The target is a BFN domain-containing protein from Tannerella, possibly a single domain of it: MDNKVELTVQGVANSRVQSNAYALILKDDGTRRLPVIIGLPEAQSIAVALEGMATPRPMTHDLIVGMTHAFRLKLKEVFIYRFEDGVFFSELVFQESDGTEARIDSRTSDAVALALRLRCPIYTFESLLQRCAITPVAEAEEGMPPDDTDPEEIHDPQLLRKWLKRQEAYEIEAMLERAVGEEKYELAKIYQDELMRREPADHPK

The starting binder is a nanobody, numbered sequentially along its chain: EVQLVESGGGVVQPGGSLRLSCVASRITVRNSVMAWYRQTPGNQRDWLATILSGGPTMYADSVKGRFTVSRDNAKNTVYLQMNSLRPEDTALYYCRDYFNGYWGQGTLVTVSS

Predicted starting complex, target first:
């Protein structure tokens, strides 16, 4: 039996492999990343959803969301079920108000844009993830805690410093505020050191 | 290497106007998602406005109706027109290329009576 694995959206960026293309990065609960090459219109739509931006007029994916509300459809899940010849295949699993399910074939980019707006889970097969996923070099380091780890549970200061280099500046600022409020000044020093290394907000190479 | 250079900041009276510019290199602003942010000391950067590749614009509630984002594709430049400025608009203003993750160095706006 091929198990379902939940994915979350890490982000969208320019593809470093293909010019004029964009990479949608999906992640499992561990170190694996599923890159999906998408076009600019879909990349923009996903970015709008990720950042919570309010558009003055509904974009296509907003229109589709409006249709689901008007007809009382629930997007139960998005499922990425196939990869062939460079193309990922997805389906939207809708549920009507009477519990009837419908499955609609979709490009993965559109499915993800809708999943973000409708806040539904994204799944794939374990076998697809094993075949198609990558592990970034930095996350292949032995013993690196997941990005959602409570930093206070990382007892090795050297490991904590390495782990912090992978976190966003605003997250580290929140960690610093918590540590100061709890009077954990040794931790606060470690967090501050990493923020100072990033000034003027560029990451060291 | 992508570079973003903000300019047009300065000191202005409340109720006044400024136009910020962001000149880009190594990217084409027409094909990019370009955004403006601002930051006050001790706070996170706040999103203000975005212009999408196709032309649609979006604004944070705090600046809607007062600020306008635009671009000049021939000059590869993005603008932020700021009207009806208030003391709380005092901040360092940044331009961002969303998909490349680059930030400019910022331009300081001070609104003071």
């Amino acid at each position: 039996m091929d198990n379902k694995v939940e994915l979350t959206v890490q982000g969208v960026a320019n593809s470093r492999v293909q010019s004029n293309a964009y990479a949608l990065i999906l992640k499992d609960d561990g170190t694996r990343r599923l890159p999906v090459i998408i076009g600019l219109p879909e990349a923009q739509s996903i970015a709008v959803a990720l950042e919570g931006m309010a558009t003055p007029r509904p974009m296509t994916h907003d229109l589709i969301v409006g249709m689901t509300h008007a007809f009382r459809l629930k997007l139960k899940e998005v499922f990425i079920y196939r990869f062939e010849d460079g193309v990922f295949f997805s389906e939207l699993v809708f549920q009507e108000s009477d519990g009837t399910e419908a499955r609609i074939d979709s490009r993965t980019s559109d499915a993800v844009a809708l999943a973000l707006r409708l806040r539904c889970p994204i799944y794939t097969f374990e076998s697809l993830l094993q075949r198609c996923a990558i592990t970034p070099v930095a996350e292949a380091e032995e013993g690196m805690p997941p990005d959602d780890t409570d930093p206070e549970e990382i007892h090795d200061p050297q490991l904590l410093r390495k782990w912090l280099k992978r976190q966003e500046a605003y997250e580290i600022e929140a960690m610093l505020e918590r540590a100061v409020g709890e009077e954990k000044y040794e931790l606060a020093k470690i967090y501050q050191d990493e923020l100072m290394r990033r000034e003027p907000a560029d990451h060291p190479k | 290497e992508v570079q973003l250079v903000e300019s047009g900041g300065g000191v202005v009276q409340p109720g006044g106007s400024l136009r910020l510019s962001c000149v880009a290199s190594r990217i084409t602003v027409r094909n990019s998602v370009m955004a403006w942010y601002r930051q006050t000391p001790g706070n996170q950067r706040d999103w203000l406005a975005t212009i999408l590749s196709g032309g649609p614009t979006m604004y944070a509630d705090s600046v809607k109706g007062r600020f306008t984002v635009s671009r000049d594709n021939a000059k590869n430049t993005v603008y932020l027109q700021m009207n009806s400025l208030r003391p709380e608009d005092t901040a360092l203003y940044y331009c961002r290329d969303y998909f490349n993750g680059y930030w400019g160095q910022g331009t300081l706006v001070t609104v003071s009576s």

The site on the target combines a helical face (Leu40, Ala43, Gln44, Ala47, Val48, Leu50, Glu51), strand residues (Val12, Ala13, Asn14, Tyr22), and loops carrying Asn20, Met53 to Arg57, and Met59. All structures and binding effects here come from computation, and none is an experimental result. Each design is built on and compared with the template, the best binder so far. Replacements are always in the binder.

The first design changes Val33 to Ser in CDR1 and Tyr98 to Asn in CDR3. Val33 rests on the target's Gln44, while Tyr98 lies against its Ala47 and Glu51 and hydrogen-bonds to the latter. The pair is predicted to be strongly deleterious. No reliable pose emerges, perhaps because small polar side chains cannot supply the same packing.

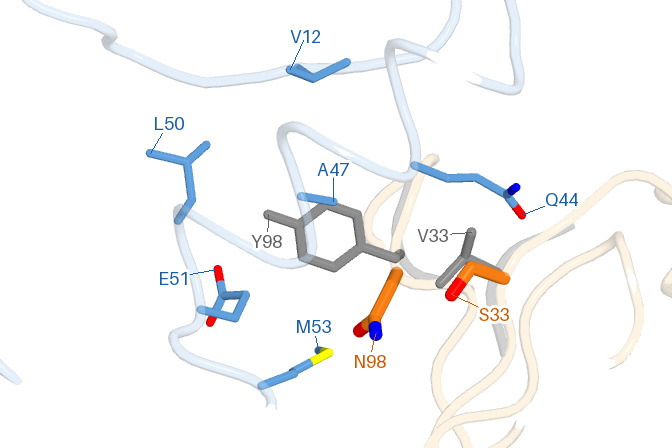
Tyr98 to Asn and Val33 to Ser, overlaid on the template pose near target Gln44, Ala47 and Glu51, with old side chains gray, new ones orange and the target blue. Throughout, dashed lines are the polar contacts of just the one model drawn; only those that persist from model to model count as bonds in the text.

Next come Pro56 to Met in CDR2 and Asn100 to Ala in CDR3. The proline has no stable contact, whereas Asn100 touches and hydrogen-bonds to the target's Asn14. The predicted effect is beneficial, and this design becomes the template. Met56 reaches the target's Thr55 and Pro56, and binder Ser53 adds a hydrogen bond to target Gln44, while Ala100 only grazes Asn14. The added contacts may outweigh the lost bond, though neither replacement is tested alone.

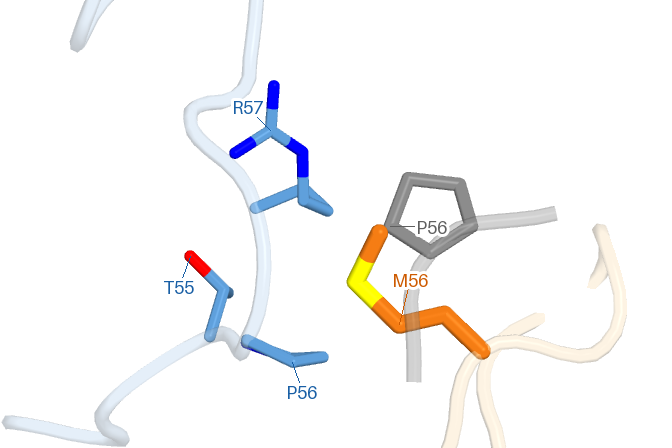
Binder Pro56 to Met beside target Thr55, Pro56 and Arg57.

One design combines Ser53 to Thr, Tyr98 to Glu and Phe99 to Asn. Ser53 hydrogen-bonds to the target's Gln44, and Tyr98 holds its Ala47 and Glu51. Phe99 nestles among target Val12, Ala13, Asn14, Tyr22, Leu40, Ala43 and Gln44, with a backbone hydrogen bond to Asn14. Together the replacements are predicted to be deleterious. The binder adopts a different pose, with the new residues meeting the target from Glu51 to Ala54. Losing both aromatic rings probably removes what anchors the original pose.

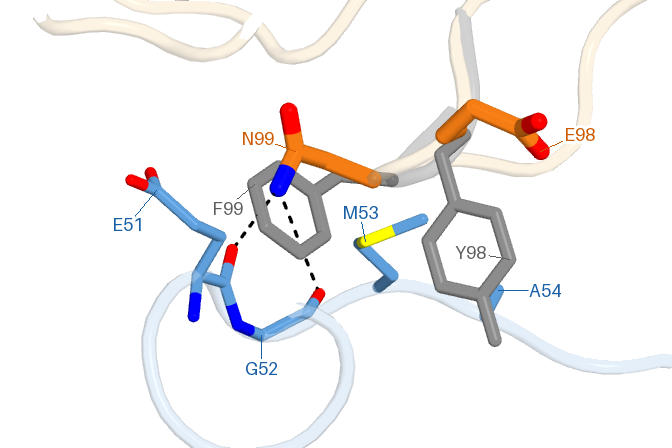
Phe99 to Asn and Tyr98 to Glu near target Glu51 to Ala54, with the template overlaid on the new pose.

Asp97 to Tyr replaces a CDR3 residue that just brushes the target's Asn14. This is predicted to be deleterious. Tyr97 hydrogen-bonds to Asn14 and Phe99 reaches target Ala47, but binder Asn31 loses its backbone bond to target Tyr22, and binder Leu52 leaves target Val48. The bulky ring may shift the neighboring loops.

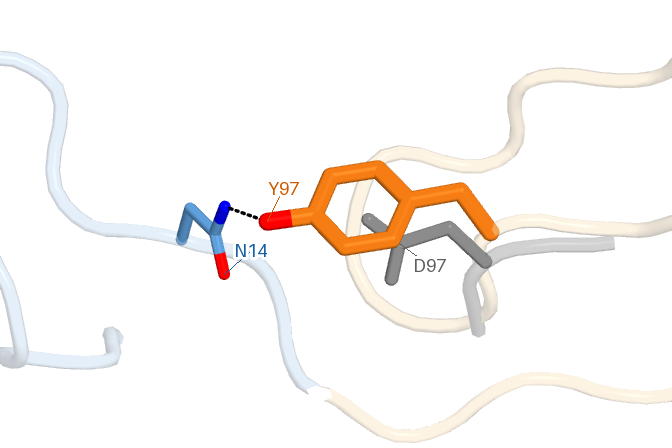
Asp97 to Tyr beside target Asn14.

Gly54 to Arg is paired with Tyr102 to Asp. Gly54, in CDR2, lightly touches the target's Gln44, and Tyr102, in CDR3, has no lasting contact. The prediction is a deleterious change. Neither new side chain engages the target, so contacts do not explain it.

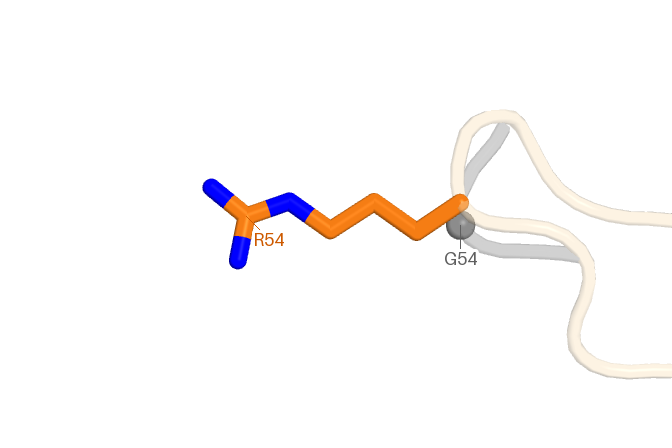
Gly54 to Arg, with no target residue close enough to draw.

Another design takes Ser32 to Arg and Tyr98 to Phe. Ser32 grazes the target's Gln44, and Tyr98 both packs and hydrogen-bonds at its Glu51. These replacements are predicted to be deleterious. Phe98 keeps the packing and adds target Met53, but lacks the hydroxyl for the bond. Arg32 merely brushes target Asn14, the Asn31 bond to target Tyr22 disappears, and Phe99 trades target Leu40 for Ala47. Either the missing hydroxyl or the arginine's bulk could be responsible.

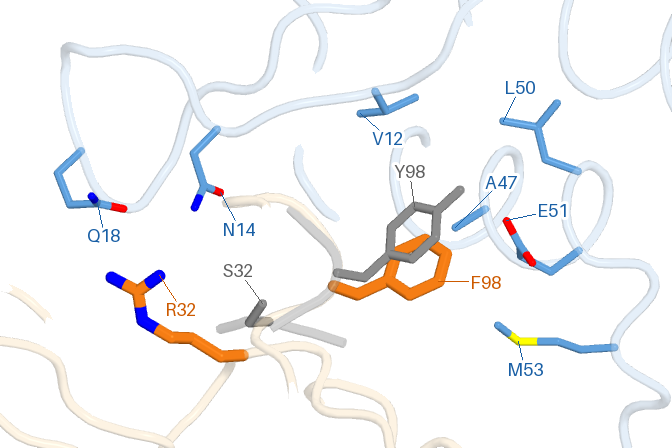
Tyr98 to Phe and Ser32 to Arg with target Asn14, Ala47, Glu51 and Met53.

Tyr59 to Trp enlarges a CDR2 residue with no consistent target contact. The replacement is predicted to be beneficial and joins the template. Trp59 only skims the target's Ala54, but binder Arg96 now forms a salt bridge with target Glu51. Meanwhile, binder Met56 and Met58 release target Pro56 and Ala54, respectively. The benefit seems indirect, perhaps a small repositioning that brings the opposite charges together.

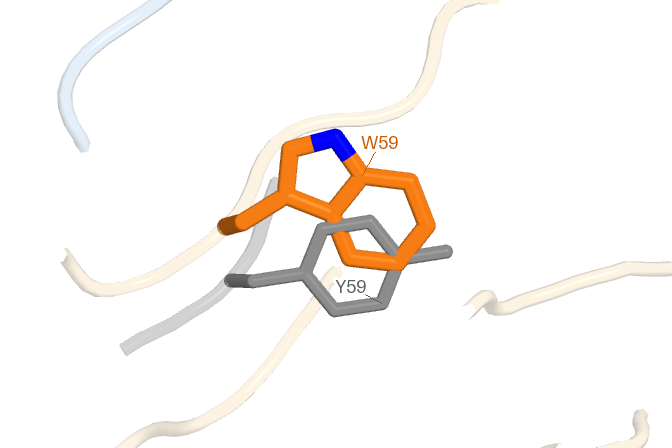
Tyr59 to Trp, with no target residue within drawing range.

Asn31 to Ile alters the CDR1 residue whose backbone hydrogen-bonds to the target's Tyr22. On its own, it is predicted to be deleterious. The bond is lost, and Ile31 makes only glancing contact with target Tyr22 and Leu40. Isoleucine has the same backbone groups, so loop placement is the likely cause.

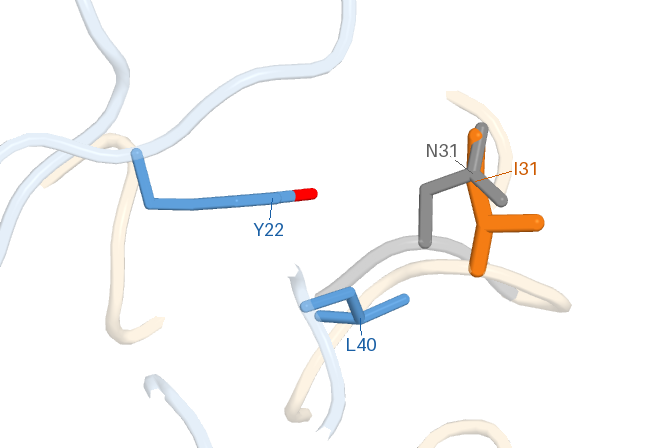
Asn31 to Ile near target Tyr22 and Leu40.

Asn31 to Ile is then combined with Phe99 to Leu, changing both the Tyr22 partner and the ring in the target's pocket. A strongly deleterious effect is predicted. Ile31 again lacks the bond. Leu99 retains target Val12, Tyr22 and Ala43 and the backbone bond to Asn14, but gives up Ala13, Leu40 and Gln44, suggesting that it underfills the pocket.

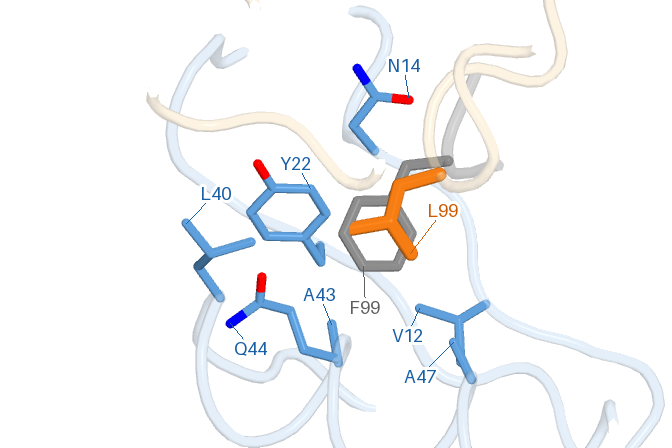
Phe99 to Leu among target Val12, Asn14, Tyr22, Leu40, Ala43 and Gln44.

Phe99 to Leu alone isolates the change in that pocket between strand and helix. It is predicted to be strongly deleterious. The same packing is lost, along with the backbone bond to target Asn14 and the binder's Arg96 salt bridge. Hydrophobicity is apparently not enough, and the broad, flat ring seems to matter.

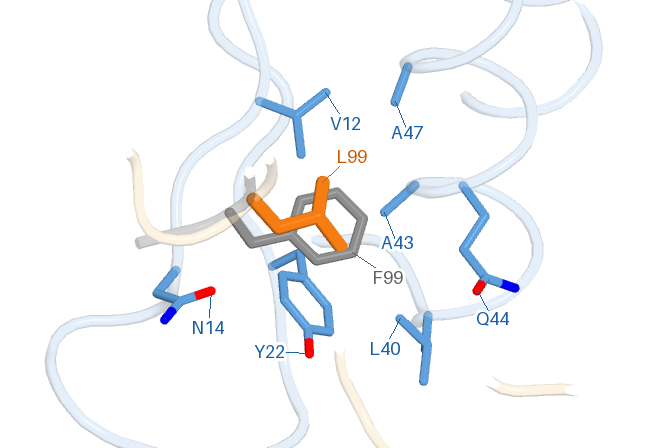
Phe99 to Leu as a single replacement, near target Val12, Tyr22, Leu40 and Ala43.

A further design joins Asn31 to Ile, Phe99 to Leu and Gly101 to Glu. The first two positions meet the target's Tyr22 and the pocket, while Gly101 in CDR3 has no regular partner. The combination is predicted to be strongly deleterious. It yields no trustworthy pose, and Leu99 is the likeliest cause, given its effect alone.

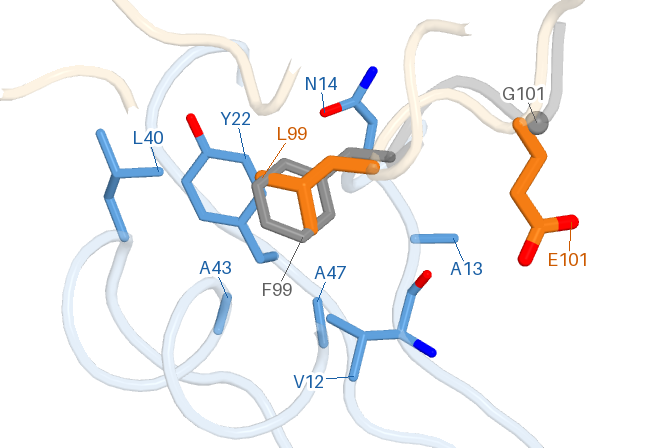
Phe99 to Leu and Gly101 to Glu, overlaid on the template pose near target Val12, Ala13, Asn14 and Tyr22.

In CDR2, Thr50 to Ile, Thr57 to Asp and Trp59 to Phe are made together. Thr50 lies against the target's Met53, while Thr57 and Trp59 graze its Pro56 and Ala54, respectively. The predicted outcome is strongly deleterious. Ile50 and Asp57 keep their partners, but Phe59 has none. Despite some added packing elsewhere, the binder's Arg96 salt bridge and Asn31 backbone bond vanish. This fits a role for Trp59 in supporting the bridge, without isolating it.

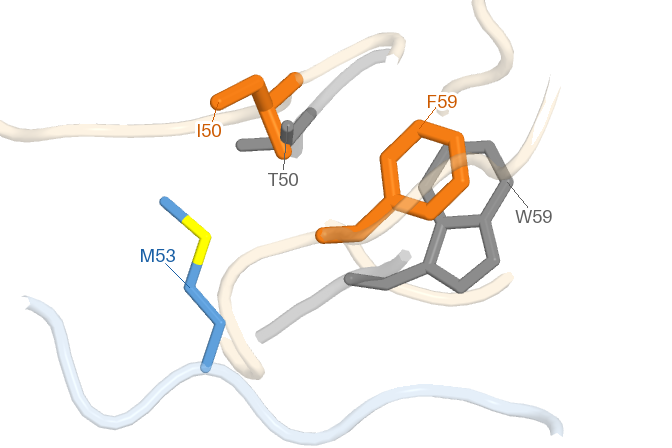
Thr50 to Ile and Trp59 to Phe with target Met53.

Thr57 to Ile accompanies Phe99 to Ile. The threonine brushes the target's Pro56, and the phenylalanine fills its pocket. This design is predicted to be strongly deleterious, and its pose is uncertain. Like leucine, isoleucine is probably a poor substitute for the ring.

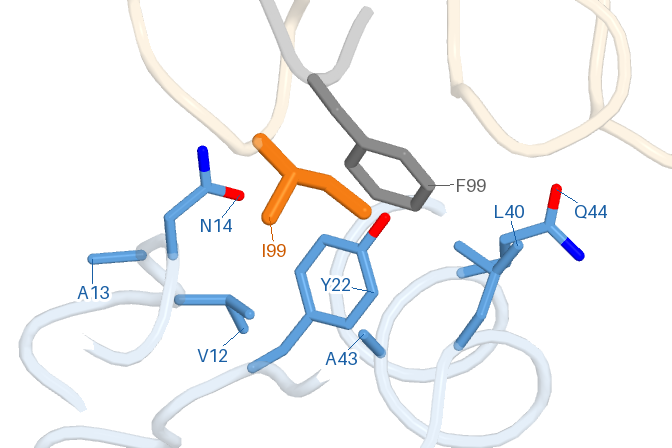
Phe99 to Ile among target Val12, Ala13, Tyr22, Leu40, Ala43 and Gln44.

Val33 to Asp and Tyr98 to Phe change the residues lying on the target's Gln44 and on its Ala47 and Glu51. The prediction is strongly deleterious, with no dependable pose. Burying a charge at position 33 may add to the cost of losing the tyrosine hydroxyl.

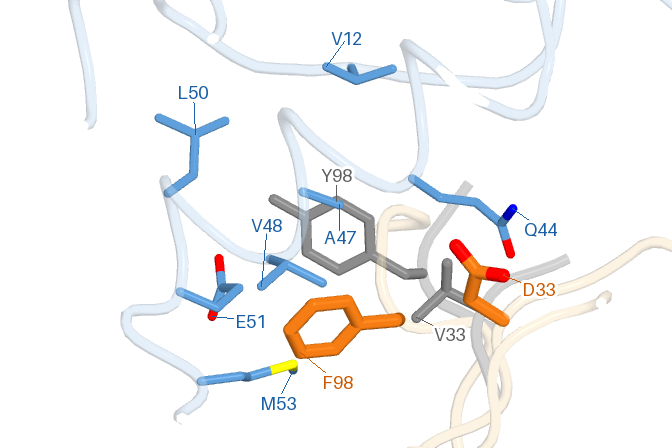
Tyr98 to Phe and Val33 to Asp, overlaid on the template pose near target Gln44, Ala47, Val48 and Glu51.

Arg96 to His is tried with Ala100 to His. Arg96 pairs with the target's Glu51, and Ala100 sits at the edge of its Asn14. These replacements are predicted to be strongly deleterious. His100 touches and hydrogen-bonds to Asn14, but His96 makes no stable contact and Phe99 loses target Ala13. Histidine, shorter than arginine and mostly uncharged, probably cannot stand in for the salt bridge.

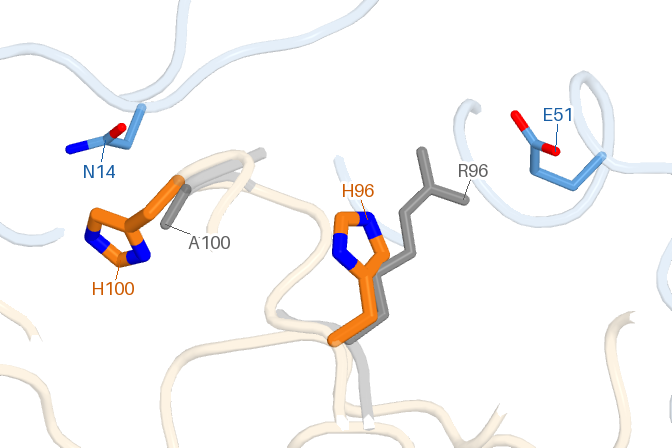
Ala100 to His and Arg96 to His with target Asn14 and Glu51.

Asn31 to Ile, Gly101 to Glu and Tyr102 to Ile form another combination. Only Asn31 has a steady partner, the target's Tyr22. The set is predicted to be beneficial and becomes the template. Here Ile31 keeps the backbone bond, Glu101 rests on target Ala13, and Phe99 extends to target Ala47, while Ile102 stays out of contact. Since Ile31 alone is unfavorable, the CDR3 replacements may seat the binder in a way that accommodates it, though their separate shares are unknown.

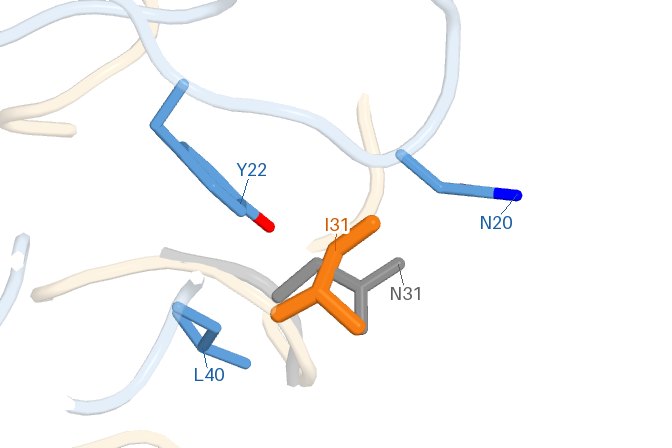
Asn31 to Ile near target Asn20, Tyr22 and Leu40, with the previous template overlaid on the new pose.

This is the best design overall, carrying Ile31, Met56, Trp59, Ala100, Glu101 and Ile102: EVQLVESGGGVVQPGGSLRLSCVASRITVRISVMAWYRQTPGNQRDWLATILSGGMTMWADSVKGRFTVSRDNAKNTVYLQMNSLRPEDTALYYCRDYFAEIWGQGTLVTVSS

Its interface is modelled with confidence, and its replacements are predicted to be strongly beneficial relative to the start.

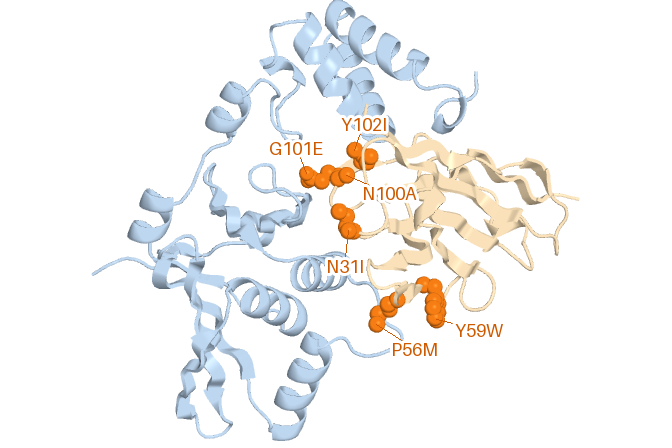
The final complex, with the target pale blue, the binder pale orange and replaced side chains as orange spheres.

Against this target, the predictions most clearly favor phenylalanine at binder position 99, filling the pocket around target Val12, Tyr22, Leu40 and Ala43 while its backbone bonds to Asn14. At the target's Glu51, they favor a long cation and an aromatic hydrogen-bond donor, supplied by Arg96 and Tyr98. Binder Val33 and Ser53 meet target Gln44, and Leu52 covers target Val48. The target loop from Met53 to Pro56 suits large hydrophobic side chains, here Trp47, Met56, Met58 and Trp59. At binder position 31, keeping the backbone bond to Tyr22 appears more important than the side chain.

The predictions disfavor aliphatic or polar residues at 99 and tyrosine at 97. Designs that put a polar residue at 33, remove the hydroxyl at 98 or replace Arg96 also fare poorly, though each includes other replacements. An extra hydrogen bond to target Asn14 is not predicted to make up for disturbing the main contacts.